The surface this nanobody covers is a helical stretch of a plant autophagy-related protein, together with part of a nearby loop. Acidic and hydrophobic side chains lie side by side there. All structures and binding effects below are model predictions, so experiments could tell a different story.

Target: MGKAKSFKDEFTFEQRLDEATDMLAKYPDRVPVIAEKYSRTDLPVLEKKKFLVPKDMSVGHFIHILSGRLRLAPGKALFVFVKDTLPQTSCLLNSVYETYKDEDGFLYMCYSSEKTFGGVATVL

Starting nanobody: QLQLVESGGGLVQAGGSLRLSCTASGSVDFMGWFRQGPGKEREFVAYIQWKSGTTYYADSVKGRFTISRDNAKNTLYLQMNSLKSEDTAVYYCAAKALYGRRGFVWGKGTRVTVSS

This is the structural model for those sequences.
């Protein structure tokens, strides 16, 4: 897998939909999540970007798991974004999934060491 | 084996409407529509999760197409409004069976031609 190639660039819509729906049928208490690095962050690239996350897991608990997978030092900042939004850490993954899931059935998250996502907002 | 039979295709003027139907021979986990235009790859149009009724649409059809189902008839519908020439395609019903093999099952397709 090339580090520059996103999950959506690697697989067609039909392939992604087929896989996400299989996961949902096989694991009804979990949701399929793709976590990918924000391109400008100093954080490492995850070895595996696909996760089956329990519906009742909080966003905060999932960030903790990602911190471990990334082997981050205690206290190192880690933020996850969903469609340019920072979900509250108390939210359950199922709530985030149902609100922000992609048309292909996956929930896409972007992780970063910084709170701001994307470019600078235009100021008048 | 799960089988899908589409109907409702035809010739329609731009700006017009058409309703497609697809009947499944068995229980499904979800059903949807894909389409393939002349010289193009097959593309996603819309799908519905059968139990919950949750719907998803491609950006190109949002606001113009409505997917729905009739549980009693085991039938999927696609209401297509405000049709454009770029909607011209063979429309395929697709589904995943609730039981058995988990891959997509495809219908034979129904042709929609939008004339100006």

Numbering runs sequentially along each chain and follows no antibody scheme. Each variant is made from the running best, initially the starting nanobody, and a mutation is kept only where stated.

## Variant 1: p.Phe30Gln

The binder's Phe30, in CDR1, rests against target Thr21. As a result of p.Phe30Gln, predicted affinity decreases. The variant has no reliable pose to inspect, but a polar amide is plausibly a poor substitute for a hydrophobic ring here.

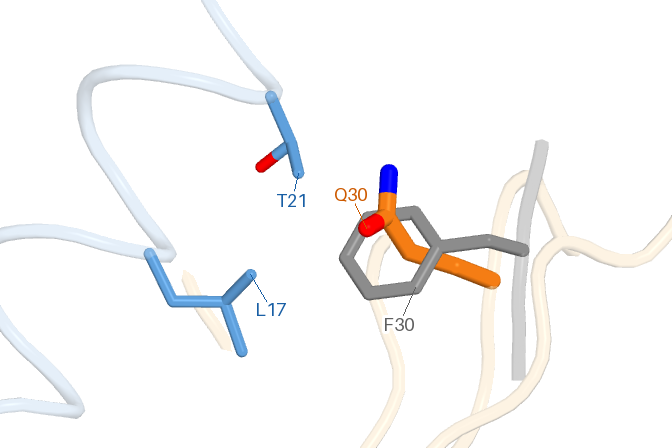
p.Phe30Gln near target Leu17 and Thr21, with the old side chain gray, the new one orange and target residues blue. Only one of the repeated predictions is pictured each time, with dashes for its possible hydrogen bonds; the discussion ignores those that don't recur across predictions.

## Variant 2: p.Arg102His

Arg102, in the binder's CDR3, only grazes target Asp18 and Asp22. If p.Arg102His is tested, it is expected to come out level with the running best. Histidine makes no lasting contact, and the arginine probably has little to lose in this pose.

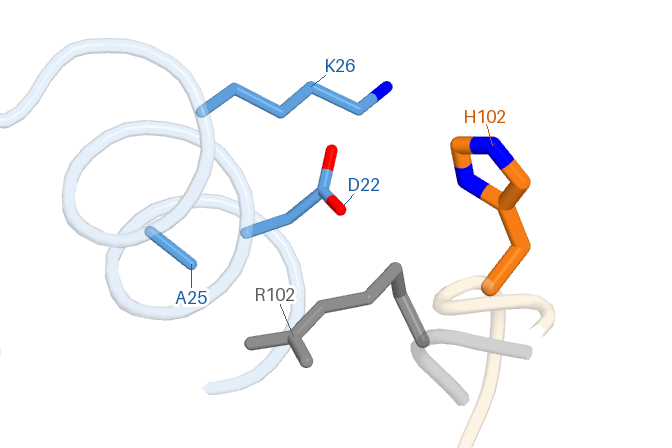
p.Arg102His with target Asp22, Ala25 and Lys26.

## Variant 3: p.Lys96Gln

Binder Lys96, early in CDR3, forms salt bridges with target Asp18 and Asp22, and hydrogen bonds to Thr21 and the Asp18 backbone. Given p.Lys96Gln, the binder is predicted to bind the target worse. No dependable pose emerges. Glutamine can still donate hydrogen bonds, so the missing positive charge is the likely cause.

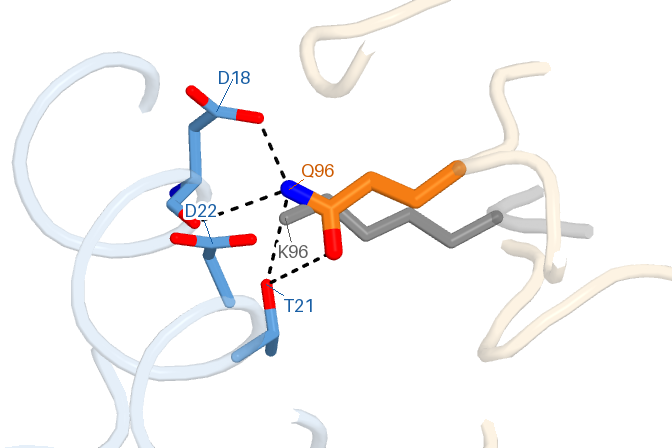
p.Lys96Gln with target Asp18, Thr21 and Asp22.

## Variant 4: p.Phe104Tyr

Phe104, late in the binder's CDR3, lies against target Leu17 and Asp18. As a result of p.Phe104Tyr, some computed affinity toward the target is lost. The binding geometry is uncertain, but the added hydroxyl may be costly to bury without a hydrogen-bonding partner.

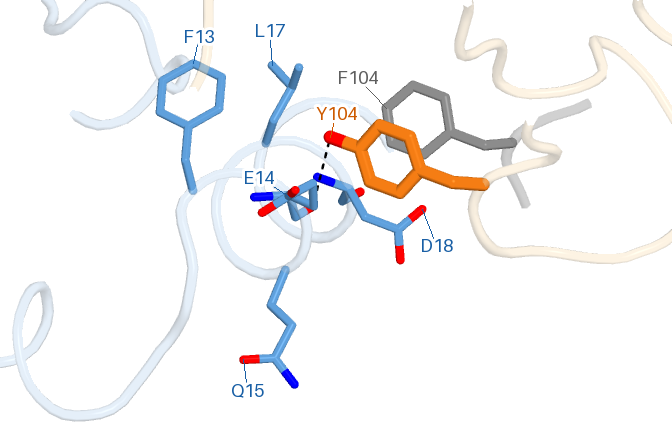
p.Phe104Tyr with target Phe13, Glu14, Gln15, Leu17 and Asp18.

## Variant 5: p.Phe30Ser

A small, polar serine replaces the binder ring that touches target Thr21. Incorporating p.Phe30Ser is predicted to reduce affinity. The binder cannot be placed with confidence. As with glutamine, the loss of hydrophobic surface is a reasonable explanation.

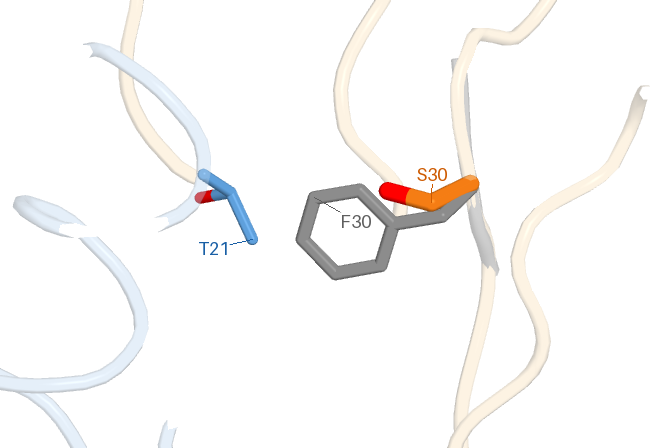
p.Phe30Ser laid onto the earlier design's pose, with target Thr21.

## Variant 6: p.Tyr47Lys

Binder Tyr47, on the strand entering CDR2, contacts target Leu17 and hydrogen bonds to the Glu103 backbone. As a result of p.Tyr47Lys, modelled affinity decreases. No trustworthy pose is available. Lysine might seem suited to an acidic target, but it probably cannot replace a ring that lies on the helix while its hydroxyl reaches the loop.

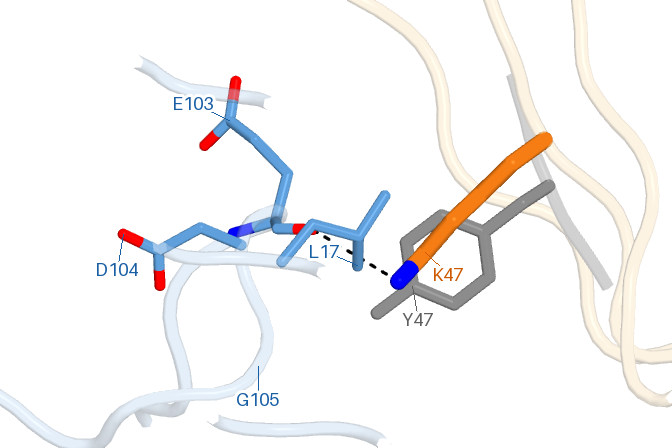
p.Tyr47Lys with target Leu17, Glu103, Asp104 and Gly105.

## Variant 7: p.Lys96Arg

This mutation swaps one cation for another where binder Lys96 meets target Asp18, Thr21 and Asp22. If p.Lys96Arg is tested, it is expected to come out far ahead of the running best, and it is carried forward.

Arg96 keeps the salt bridge and backbone hydrogen bond to Asp18 and rests against Thr21. It no longer pairs with Asp22, but binder Arg102 now forms salt bridges with both aspartates. The broad guanidinium group may settle CDR3 so that both arginines can engage the acidic helix.

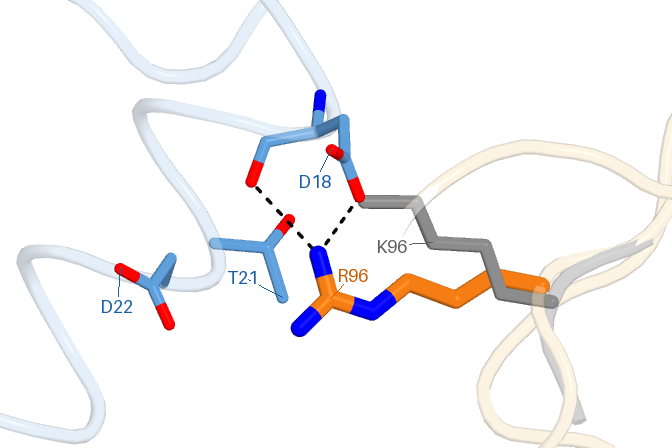
p.Lys96Arg, the old binder laid onto the new pose, with target Asp18, Thr21 and Asp22.

## Variant 8: p.Arg102Tyr

Binder Arg102 now lies against target Asp18 and Asp22 and pairs with their charges. Given p.Arg102Tyr, the binder is expected to bind worse. Tyrosine still touches Asp22 but cannot form salt bridges, which likely explains the drop. Histidine in variant 2 replaces an arginine that has no such bridges, so a position's value can apparently depend on its neighbours.

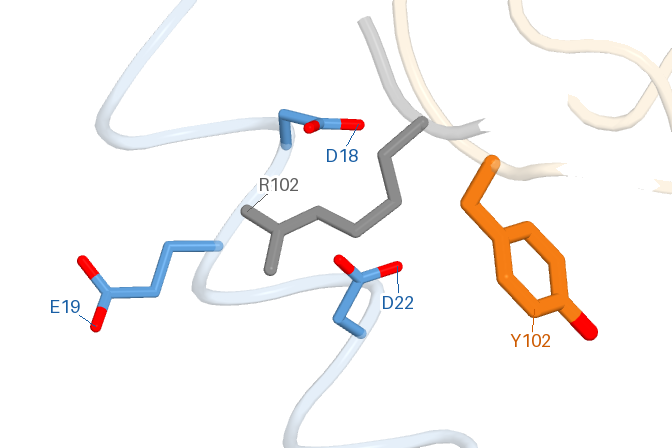
p.Arg102Tyr with target Asp18, Glu19 and Asp22.

## Variant 9: p.Arg96His

Binder Arg96 holds target Asp18 by side chain and backbone, and leans on Thr21. As a result of p.Arg96His, a great deal of predicted affinity is lost. No convincing pose remains. Histidine is shorter and mostly neutral, so it probably lacks both the reach and the charge for Asp18.

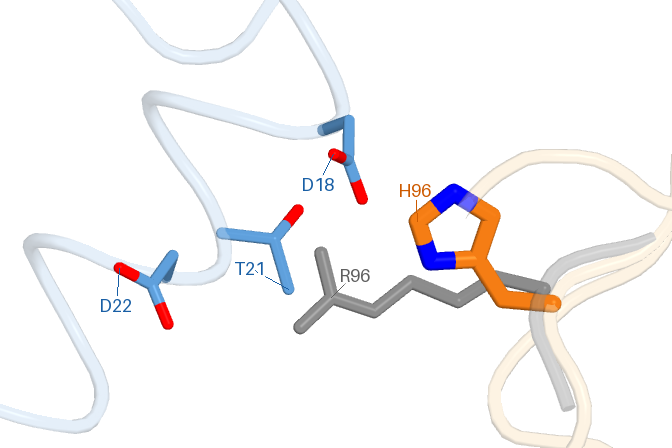
p.Arg96His laid onto the earlier design's pose, with target Asp18, Thr21 and Asp22.

## Variant 10: p.Phe30Leu

In the running best, binder Phe30 touches target Leu17 and Thr21. Incorporating p.Phe30Leu is predicted to boost affinity, and the mutation is kept alongside Arg96.

Leu30 contacts only Leu17, while binder Phe44 gains contact with target Glu103. Unlike glutamine and serine, leucine preserves hydrophobic character, and its smaller bulk relative to phenylalanine may let the binder seat more comfortably.

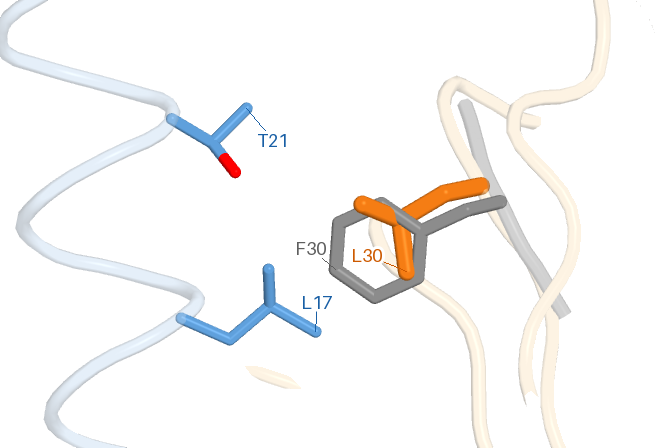
p.Phe30Leu with target Leu17 and Thr21.

## Variant 11: p.Ser52Thr

Ser52, in the binder's CDR2, has no persistent contact with the target. With p.Ser52Thr, computed affinity holds. Threonine makes none either, so its extra methyl group presumably stays outside the interface.

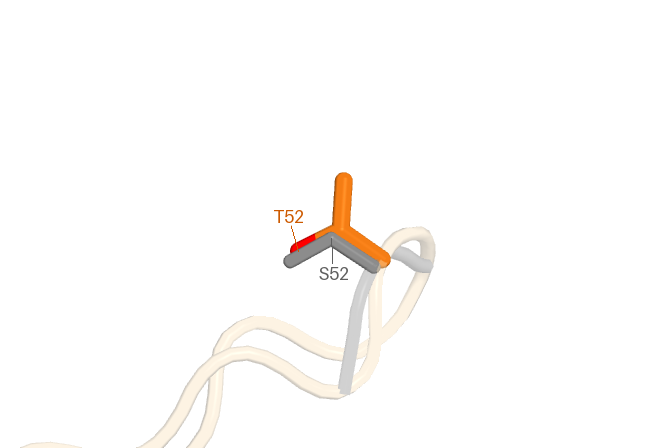
p.Ser52Thr, with no target residue near enough to draw.

## Variant 12: p.Asp29Leu

Asp29, in the binder's CDR1, just brushes target Thr21. If p.Asp29Leu is tested, it is predicted to fall behind the running best. Leucine likewise only skims Thr21. Binder Arg96 trades its Thr21 contact for a salt bridge with target Asp22, and binder Arg102 reaches target Glu19. These mixed shifts do not clearly explain the decline.

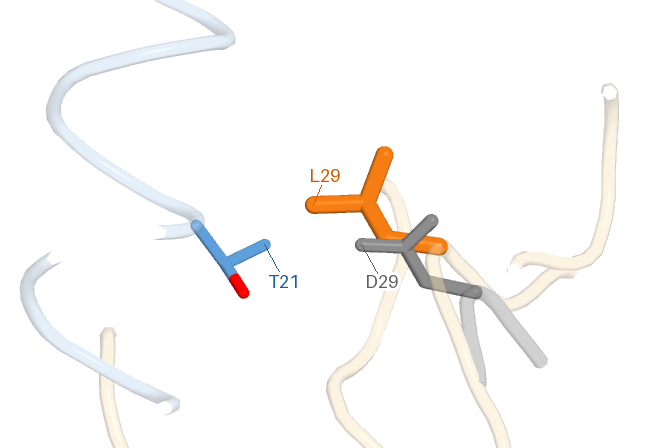
p.Asp29Leu with target Thr21.

## Variant 13: p.Phe104His

Binder Phe104 now sits against target Glu14, Leu17 and Asp18. Given p.Phe104His, the binder is predicted to bind far worse. Its placement is unresolved. Taken with the tyrosine result, this suggests that the site favors a fully nonpolar ring, and aromaticity alone is not enough.

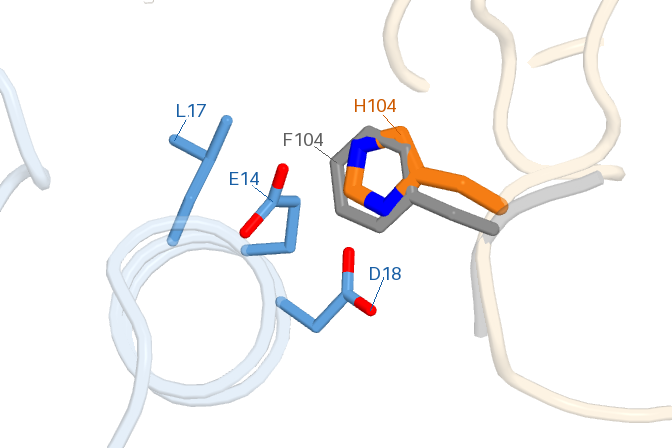
p.Phe104His with target Glu14, Leu17 and Asp18.

## Variant 14: p.Tyr56His

Binder Tyr56, on the strand leaving CDR2, rests on target Glu103. As a result of p.Tyr56His, modelled affinity is neither gained nor lost. Histidine keeps that contact and adds a hydrogen bond. Glu103 also loses its contact with binder Phe44 and its unfavorable closeness to binder Asp59, so gains and losses may cancel.

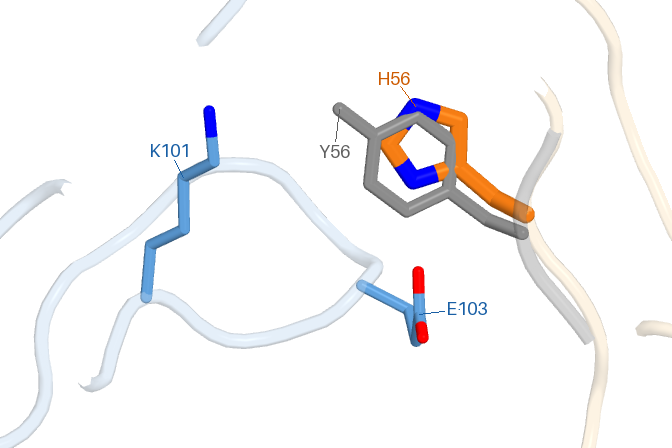
p.Tyr56His with target Lys101 and Glu103.

## Variant 15: p.Arg96Tyr

Binder Arg96 lies along target Asp18 and Thr21, forming a salt bridge with the former. Incorporating p.Arg96Tyr is predicted to reduce affinity sharply. No reliable complex results. Together with glutamine and histidine, tyrosine suggests that neither bulk nor hydrogen bonding can replace positive charge here.

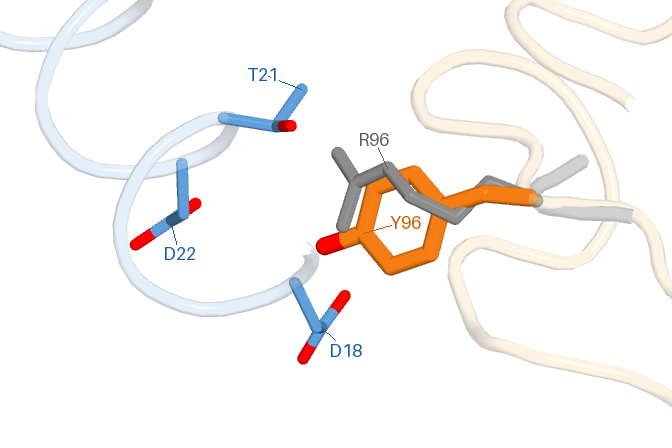
p.Arg96Tyr laid onto the earlier design's pose, with target Asp18, Thr21 and Asp22.

## Variant 16: p.Leu30Gly

This mutation removes a binder side chain that touches target Leu17. As a result of p.Leu30Gly, predicted affinity decreases greatly.

Glycine makes no stable contact. Binder Phe34 and Phe44 now touch Leu17, but binder Tyr47 loses target Phe13 and its Glu103 backbone bond, and binder Tyr56 also leaves Glu103. Binder Asp29 approaches the like-charged target Asp22. Lost hydrophobic contact and a more flexible CDR1 probably let the interface slip.

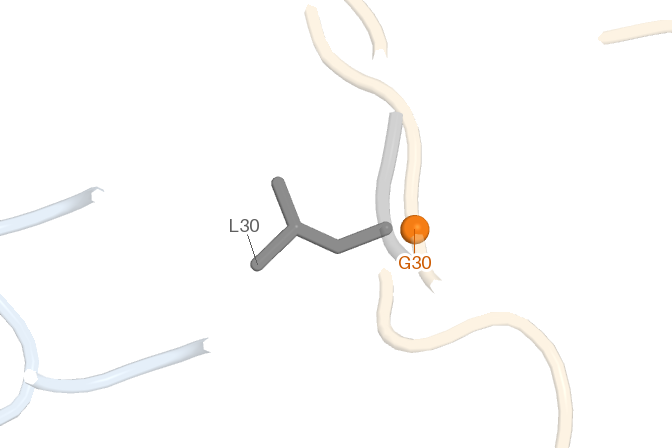
p.Leu30Gly, the old binder laid onto the new pose, with no target residue near enough to draw.

## The overall best

The best design is p.Phe30Leu/p.Lys96Arg, from variant 10. It is predicted to bind far better than the starting nanobody, and its interface is modelled with confidence.

Final nanobody: QLQLVESGGGLVQAGGSLRLSCTASGSVDLMGWFRQGPGKEREFVAYIQWKSGTTYYADSVKGRFTISRDNAKNTLYLQMNSLKSEDTAVYYCAARALYGRRGFVWGKGTRVTVSS

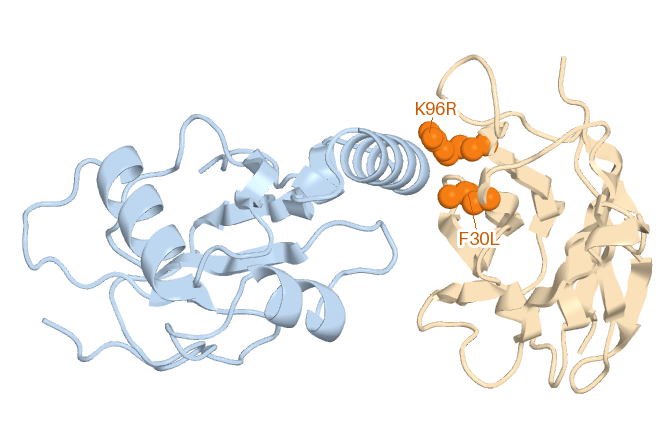
The whole final complex, with the target pale blue, the binder pale orange and the side chains of p.Phe30Leu/p.Lys96Arg as orange spheres.

## What this target wants

The predictions favor arginines at binder positions 96 and 102, facing the target's acidic Asp18, Glu19 and Asp22. Around target Leu17 they favor hydrophobic contact from binder Leu30, Phe104 and Tyr47, whose hydroxyl also reaches the target's Glu103 backbone.

Binder Phe34, Phe44 and Trp106 cover target Phe13 and Glu14, while binder Arg42 and Lys62 pair with target Glu14 and Glu103 respectively, although no variant tests these positions. The binder tolerates threonine at 52 and histidine at 56.

The changes to avoid, by these predictions, are neutral residues at 96, tyrosine in place of a salt-bridged Arg102, polar residues or glycine at 30, more polar rings at 104, lysine at 47 and leucine at 29. Positive charge is favored where it meets the target's carboxylates, and nonpolar surface where the binder covers Leu17.